Substitutions in a minibinder against an IrrE N-terminal-like protein

The target is the IrrE N-terminal-like domain-containing protein from Angustibacter sp. Root456.

Target sequence: MPAATIVRFPALGRAPGAVEVRVSWASDRRRRTAWSPWAELARRPDILLHRCRLDEGRGWWCPDERVILLDDRLDRRAARCVLAHELGHVVLGHTGLPDVTGADRLSARAEVAADQWAARRLVPRPELRRALALYPDDEAAAAAELDVTAEMLRVRLTDVVRRQGRLPRSS

Starting binder sequence: MTEEEEARALLARIEAAIEELAEELLAEGRPGSAPAEVEGVNITVTNPQGRPPGDEPARFDVTLVMPEEIYERLRAL

In silico complex, binder last:
């Protein structure tokens, strides 16, 4: 069974009144067509990922240590988007510290660039057009369709308008 | 959307979440578990062995916990 298939009746779960289902899952990289920040990170074995409680920010790229920190309170979708953002810093070679007041202008440009890089990877233009066609008046539903946060979708939409002067249309 | 179409969409989102949690665990490279929640379904993906040797496919244990009404909708598919 390469993918999860719910074909049997489960035993009682741990929580009363809830159903627990157990399956074996085989990851199949050949079936993936969408870019994944986790797969991108895996291509860089010198970069370590650490989930921990962060006092400030949701993620950090620490270039000297070659560590990405992700706040452990992020849900899956938020973690996906934050990791993509930090990988943007990696790919673009950014070395500044987040929240460094004395370098606000440089840090702000680096943050915008990392966001744009992440948004382009997470939300390719054909997928953006499809999601907007499915949910033309529901930004939250479009973001969910694309498996990104609403904030990341807005980054992508702003990027598209700035570069081309128009939004993708429904097909 | 019909009730069937909604249930299929939910199942697809659960499967996508499982696959990405599996990718997260492989990126960490050690045994561990990762949780997610999708529309009332609590998902735990466990990598019992960490990064598999060579080119072997990675296998994961998945536990889904959901309200009975959600389970019945998914089971009917």
């Amino acid at each position: 069974m390469p993918a999860a298939t719910i074909v049997r009746f489960p035993a009682l779960g741990r929580a009363p009144g809830a159903v627990e289902v157990r399956v074996s899952w085989a990851s199949d990289r050949r079936r993936r067509t969408a870019w994944s920040p986790w797969a991108e990170l895996a291509r860089r074995p010198d970069i370590l990922l650490h989930r921990c409680r962060l006092d400030e920010g949701r993620g950090w790229w620490c270039p000297d240590e070659r560590v990405i920190l992700l706040d452990d309170r992020l849900d899956r979708r938020a973690a996906r988007c934050v990791l993509a953002h930090e990988l943007g810093h990696v790919v673009l070679g950014h070395t500044g510290l987040p929240d460094v007041t004395g370098a606000d202008r440089l840090s702000a440009r680096a943050e915008v660039a990392a966001d744009q890089w992440a948004a382009r990877r997470l939300v390719p233009r054909p997928e953006l057009r499809r999601a907007l066609a499915l949910y033309p008046d529901d930004e939250a539903a479009a973001a969910a369709e694309l498996d990104v946060t609403a904030e990341m979708l807005r980054v992508r939409l702003t990027d598209v308008v700035r570069r081309q002067g128009r939004l993708p249309r429904s097909s | 959307m019909t009730e069937e179409e909604e249930a299929r969409a939910l199942l697809a989102r659960i499967e996508a979440a499982i696959e990405e949690l599996a990718e997260e665990l492989l990126a960490e490279g050690r045994p561990g578990s990762a949780p997610a929640e999708v529309e009332g379904v609590n998902i735990t993906v466990t990598n019992p062995q960490g990064r598999p040797p060579g080119d072997e496919p990675a296998r994961f244990d998945v536990t889904l916990v959901m309200p009975e009404e959600i389970y019945e909708r998914l089971r009917a598919l």

Every structure and outcome described here is computed, and none is measured.

1. What does E to I at position 24, in the binder's first helix, do? Result: The mutant ranks about level with the starting design, which remains the running best. Isoleucine still rests against target W38 but gives up the salt bridge to target R51, suggesting that this charge pair is dispensable.

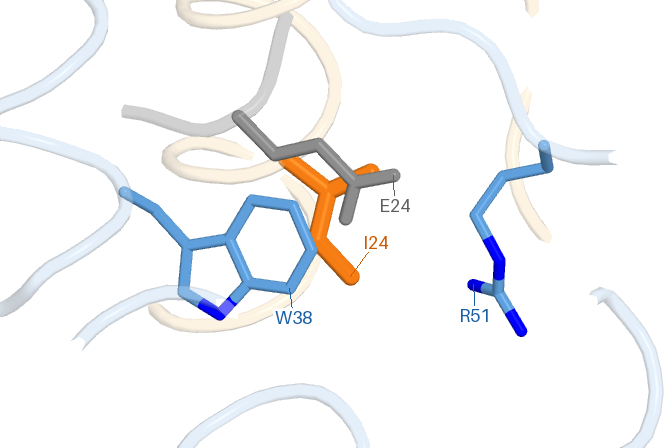
E to I at position 24 near target W38 and R51, with the old side chain gray, the new one orange and target residues blue. In every panel, a dashed line is a polar contact in that particular model; the text counts only contacts that most of the models share.

2. How does E to A at position 68, in the second helix, fare? Result: Predicted affinity is essentially unchanged, and the substitution is not kept. Glutamate lies against target V19, whereas alanine only grazes target L12, G17 and V19, so the longer side chain seems to add little.

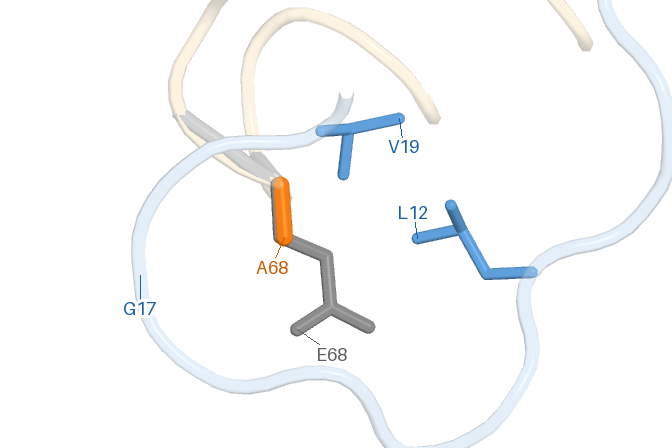
E to A at position 68 near target L12, G17 and V19, with the old binder overlaid on the new pose.

3. What follows from E to D at position 19, in the first helix? Result: The ranking holds steady, and glutamate stays. The shorter acid keeps a hydrogen bond to target W25 and trades contact with S27 for packing on W25 and R32 and a salt bridge to R31, perhaps an even exchange.

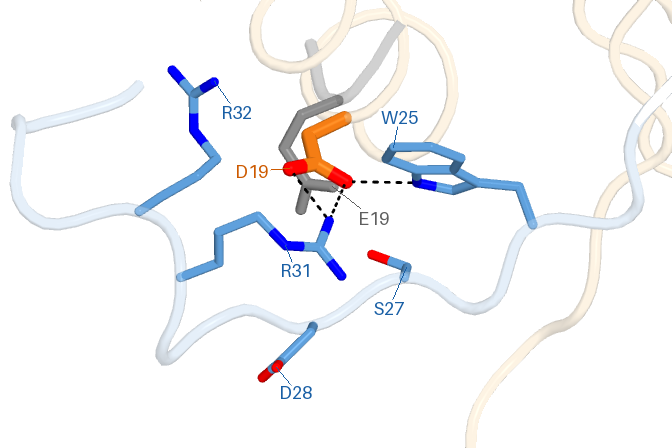
E to D at position 19, with target W25, S27, R31 and R32.

4. Does V to L at position 65, in the third strand, matter? Result: The mutant performs much like the running best in silico and is set aside. Either aliphatic side chain leans on target E20.

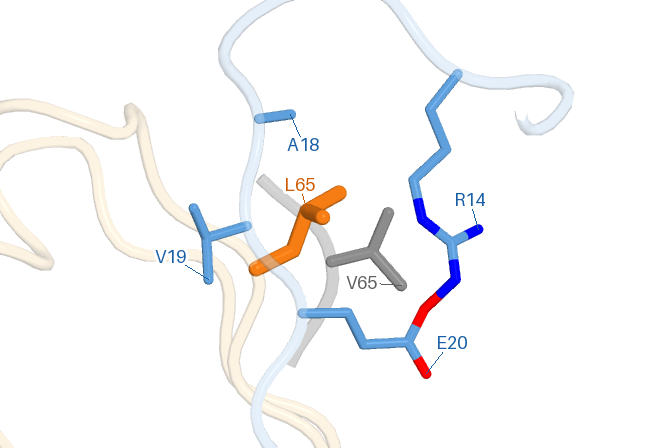
V to L at position 65, with target A18, V19 and E20.

5. What about combining I to V at position 18 and E to T at position 20 (first helix), A to P at position 58 (loop) and R to E at position 59 (third strand)? Result: The mutant ranks worse and is dropped. It cannot be placed reliably on the target. Beforehand, binder I18 touches target W25, binder E20 pairs with target R76 and R80, and binder R59 meets target A26. Binder A58 bonds backbone to backbone with target S27, which proline, lacking an amide hydrogen, might disturb. No substitution can be blamed individually.

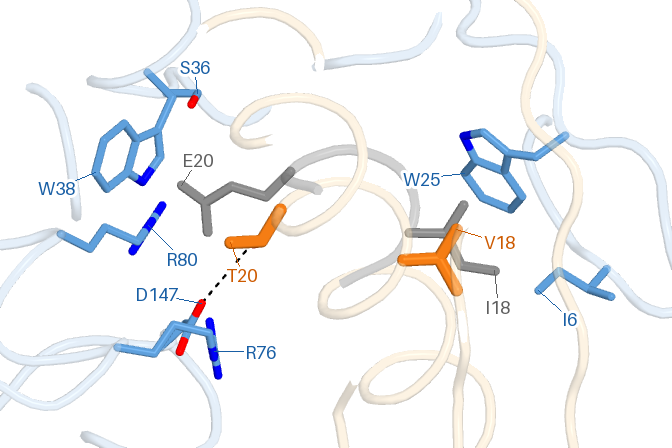
E to T at position 20 and I to V at position 18, with target W25, W38, R76 and R80.

6. What happens with A to T at loop position 58? Result: Predicted affinity stays about the same, and alanine is retained. The hydrogen bond to target S27 persists, as suits a contact made between backbones.

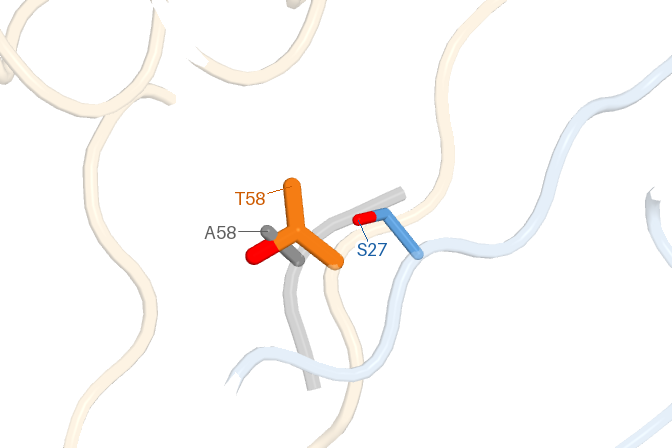
A to T at position 58, with target S27.

7. What about combining A to R at position 9 and E to D at position 20 (first helix) with F to L at position 60 and T to K at position 63 (third strand)? Result: The mutant ranks better and becomes the running best. Binder R9 forms a salt bridge to target E145, where alanine had no lasting contact. Binder D20 stays paired with target R76 and R80 but loses packing on W38 and R80. Binder L60 keeps its backbone bond and packing with target W25, though it leaves S27. Binder K63 still touches target E20 and now meets the like-charged R22. The new salt bridge may help, but its effect is not isolated.

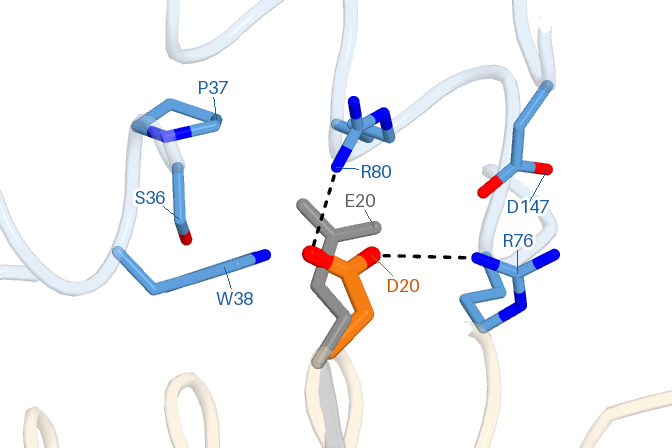
E to D at position 20, with target W38, R76, R80 and D147.

8. How does V to W at strand position 65 fare? Result: Predicted affinity is far lower, so valine stays. Valine sits against target E20, while the mutant has no dependable modelled position. Since leucine is tolerated, the bulky, rigid indole may be what fits poorly beside the paired strands.

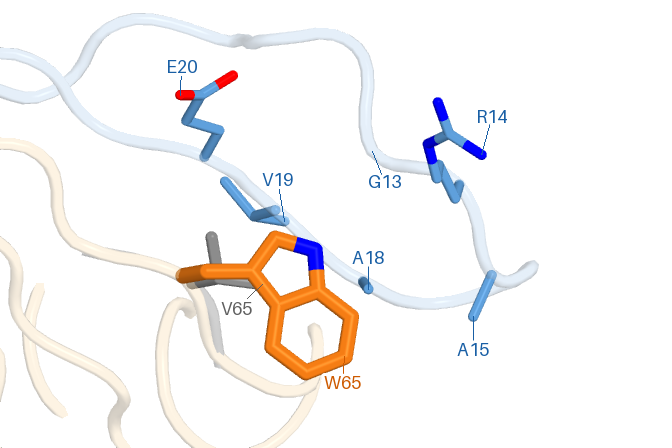
V to W at position 65, with target R14, A18, V19 and E20.

9. What does E to K at position 23, in the first helix, do? Result: The mutant underperforms by a wide margin in silico and is discarded. Glutamate forms a salt bridge to target R32, hydrogen-bonds to S36 and touches W38. The mutant's placement is uncertain, but lysine plausibly turns attraction to that arginine into repulsion.

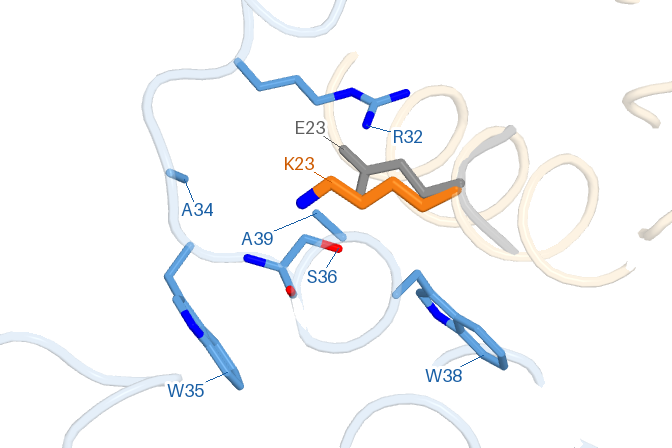
E to K at position 23 near target R32, S36 and W38, with the mutant overlaid on the earlier pose.

10. Does E to A at position 15, in the same helix, matter? Result: It ranks far worse, and glutamate is retained. Binder E15 lies against target A4 and W25, and no trustworthy complex emerges with alanine. Lost packing may contribute, though these contacts hardly explain so large a drop.

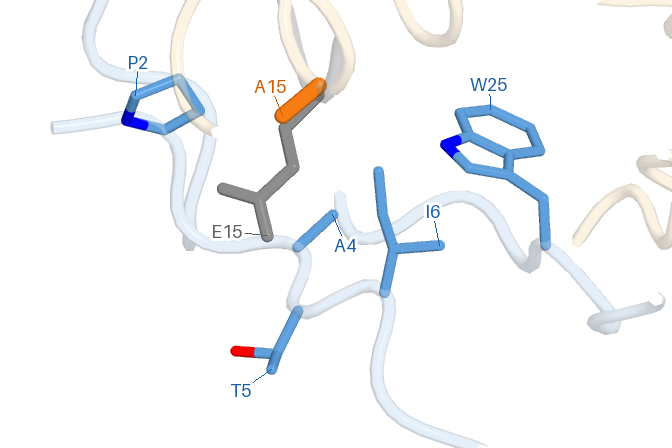
E to A at position 15, with target A4, T5, I6 and W25.

11. What follows from P to T at loop position 67? Result: The ranking is about the same, so proline stays. Proline only brushes target G17 and A18, and threonine G17 and V19, suggesting a peripheral position.

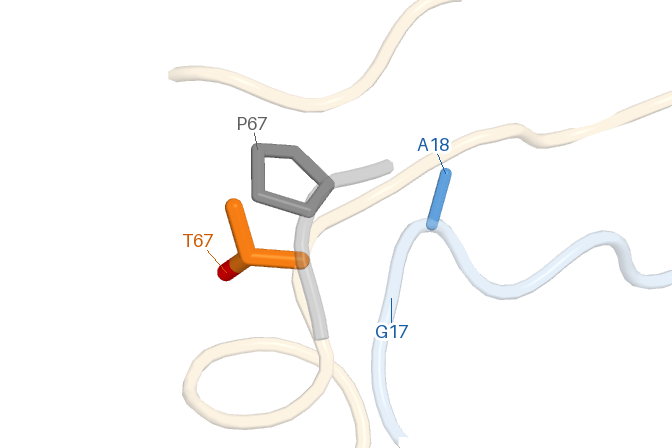
P to T at position 67, with target G17 and A18.

12. What happens with V to A at position 62, in the third strand? Result: The mutant outperforms the running best in silico and replaces it. Alanine keeps the backbone bond to target V23 and contact with W25, but no longer packs against V23. Elsewhere, binder R13 gains a salt bridge to target E145, and binder P57 and A58 add contacts with target A26 and S27. Binder E15 loses its packing on target W25, and binder E19 its hydrogen bonds to target W25 and S27. The smaller side chain may let the binder settle differently.

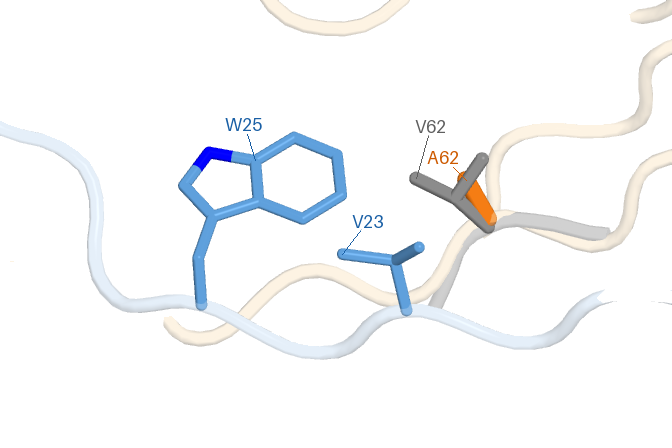
V to A at position 62, with target V23 and W25.

13. How does E to Y at helix position 19 fare? Result: Predicted affinity is far higher, making this the running best. Glutamate, by now paired with target R32, gives way to a tyrosine that hydrogen-bonds to the backbone of target A4. Its longer reach may help secure the target's N-terminal segment, a bond that aspartate does not make in the earlier mutant.

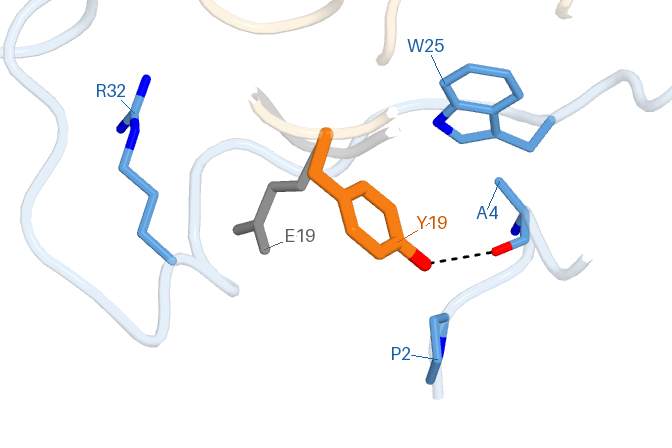
E to Y at position 19, with target A4, W25 and R32.

14. What about combining L to Y at position 21 and E to L at position 24 (first helix) with Y to N at position 71 and L to F at position 74 (second helix)? Result: The mutant ranks far worse and is dropped. Its new contacts cannot be assigned reliably. In the running best, binder L21 touches target R76, binder E24 meets target W38 and R51, and binder L74 meets target F9. Binder Y71 nestles against target F9, V19 and V21 and bonds to the backbone of F9 and P10. Losing that ring is a plausible cause, but the other substitutions may contribute.

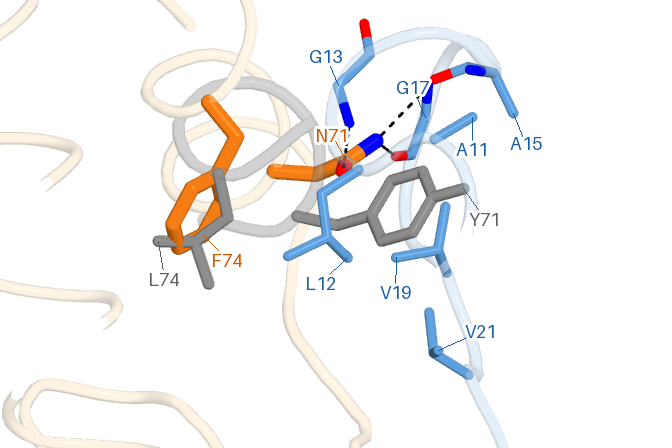
Y to N at position 71 and L to F at position 74, with target A11, V19 and V21.

15. What does A to F at position 27, in the first helix, do? Result: It underperforms heavily in silico, and alanine stays. The methyl group already touches target W38, and the mutant finds no convincing placement, so a phenyl ring probably overcrowds the spot.

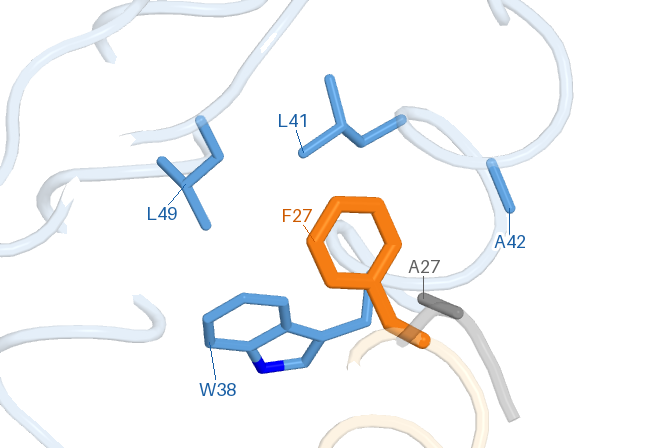
A to F at position 27, with target W38, L41, A42 and L49.

16. What follows from V to K at strand position 65? Result: Predicted affinity barely moves, and valine is retained. Like valine, lysine rests on target E20, forming no salt bridge despite its opposite charge.

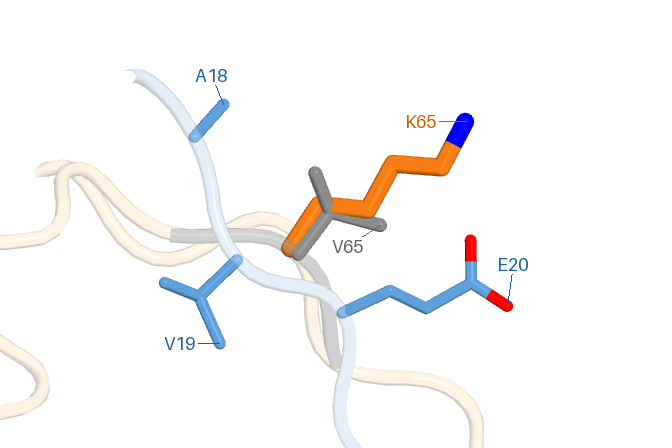
V to K at position 65, with target A18, V19 and E20.

The overall best is mutant 13, which ranks far better than the start. It carries A to R at position 9, E to Y at position 19, E to D at position 20, F to L at position 60, V to A at position 62 and T to K at position 63.

Final binder sequence: MTEEEEARRLLARIEAAIYDLAEELLAEGRPGSAPAEVEGVNITVTNPQGRPPGDEPARLDAKLVMPEEIYERLRAL

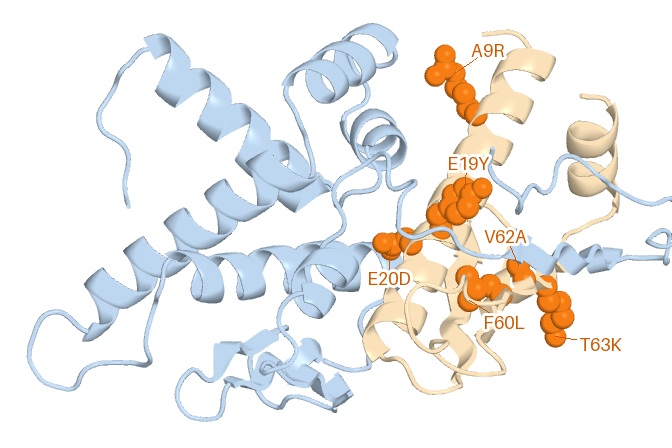
The final complex, with the target pale blue, the binder pale orange and side chains that differ from the start as orange spheres.

What does this target want from a binder? The predictions favor backbone pairing from binder positions 58, 60, 62, 64 and 66 to the target stretch from V19 to S27, with alanine preferred over valine at 62. Along the binder's first helix, they favor glutamate at 15, tyrosine at 19 reaching target A4, and an acid at 23 facing target R32. The best model also sets binder D20 against target R76 and R80, binder R9 and R13 against target E145, and binder Y71 on the hydrophobic patch of target F9, V19 and V21, though none of these is tested alone.

Binder positions 24, 58, 67 and 68 tolerate the single substitutions tried, and 65 accepts leucine or lysine. The predictions disfavor trimming position 15 to alanine, reversing the charge at 23, and placing a large aromatic ring at 27 or 65.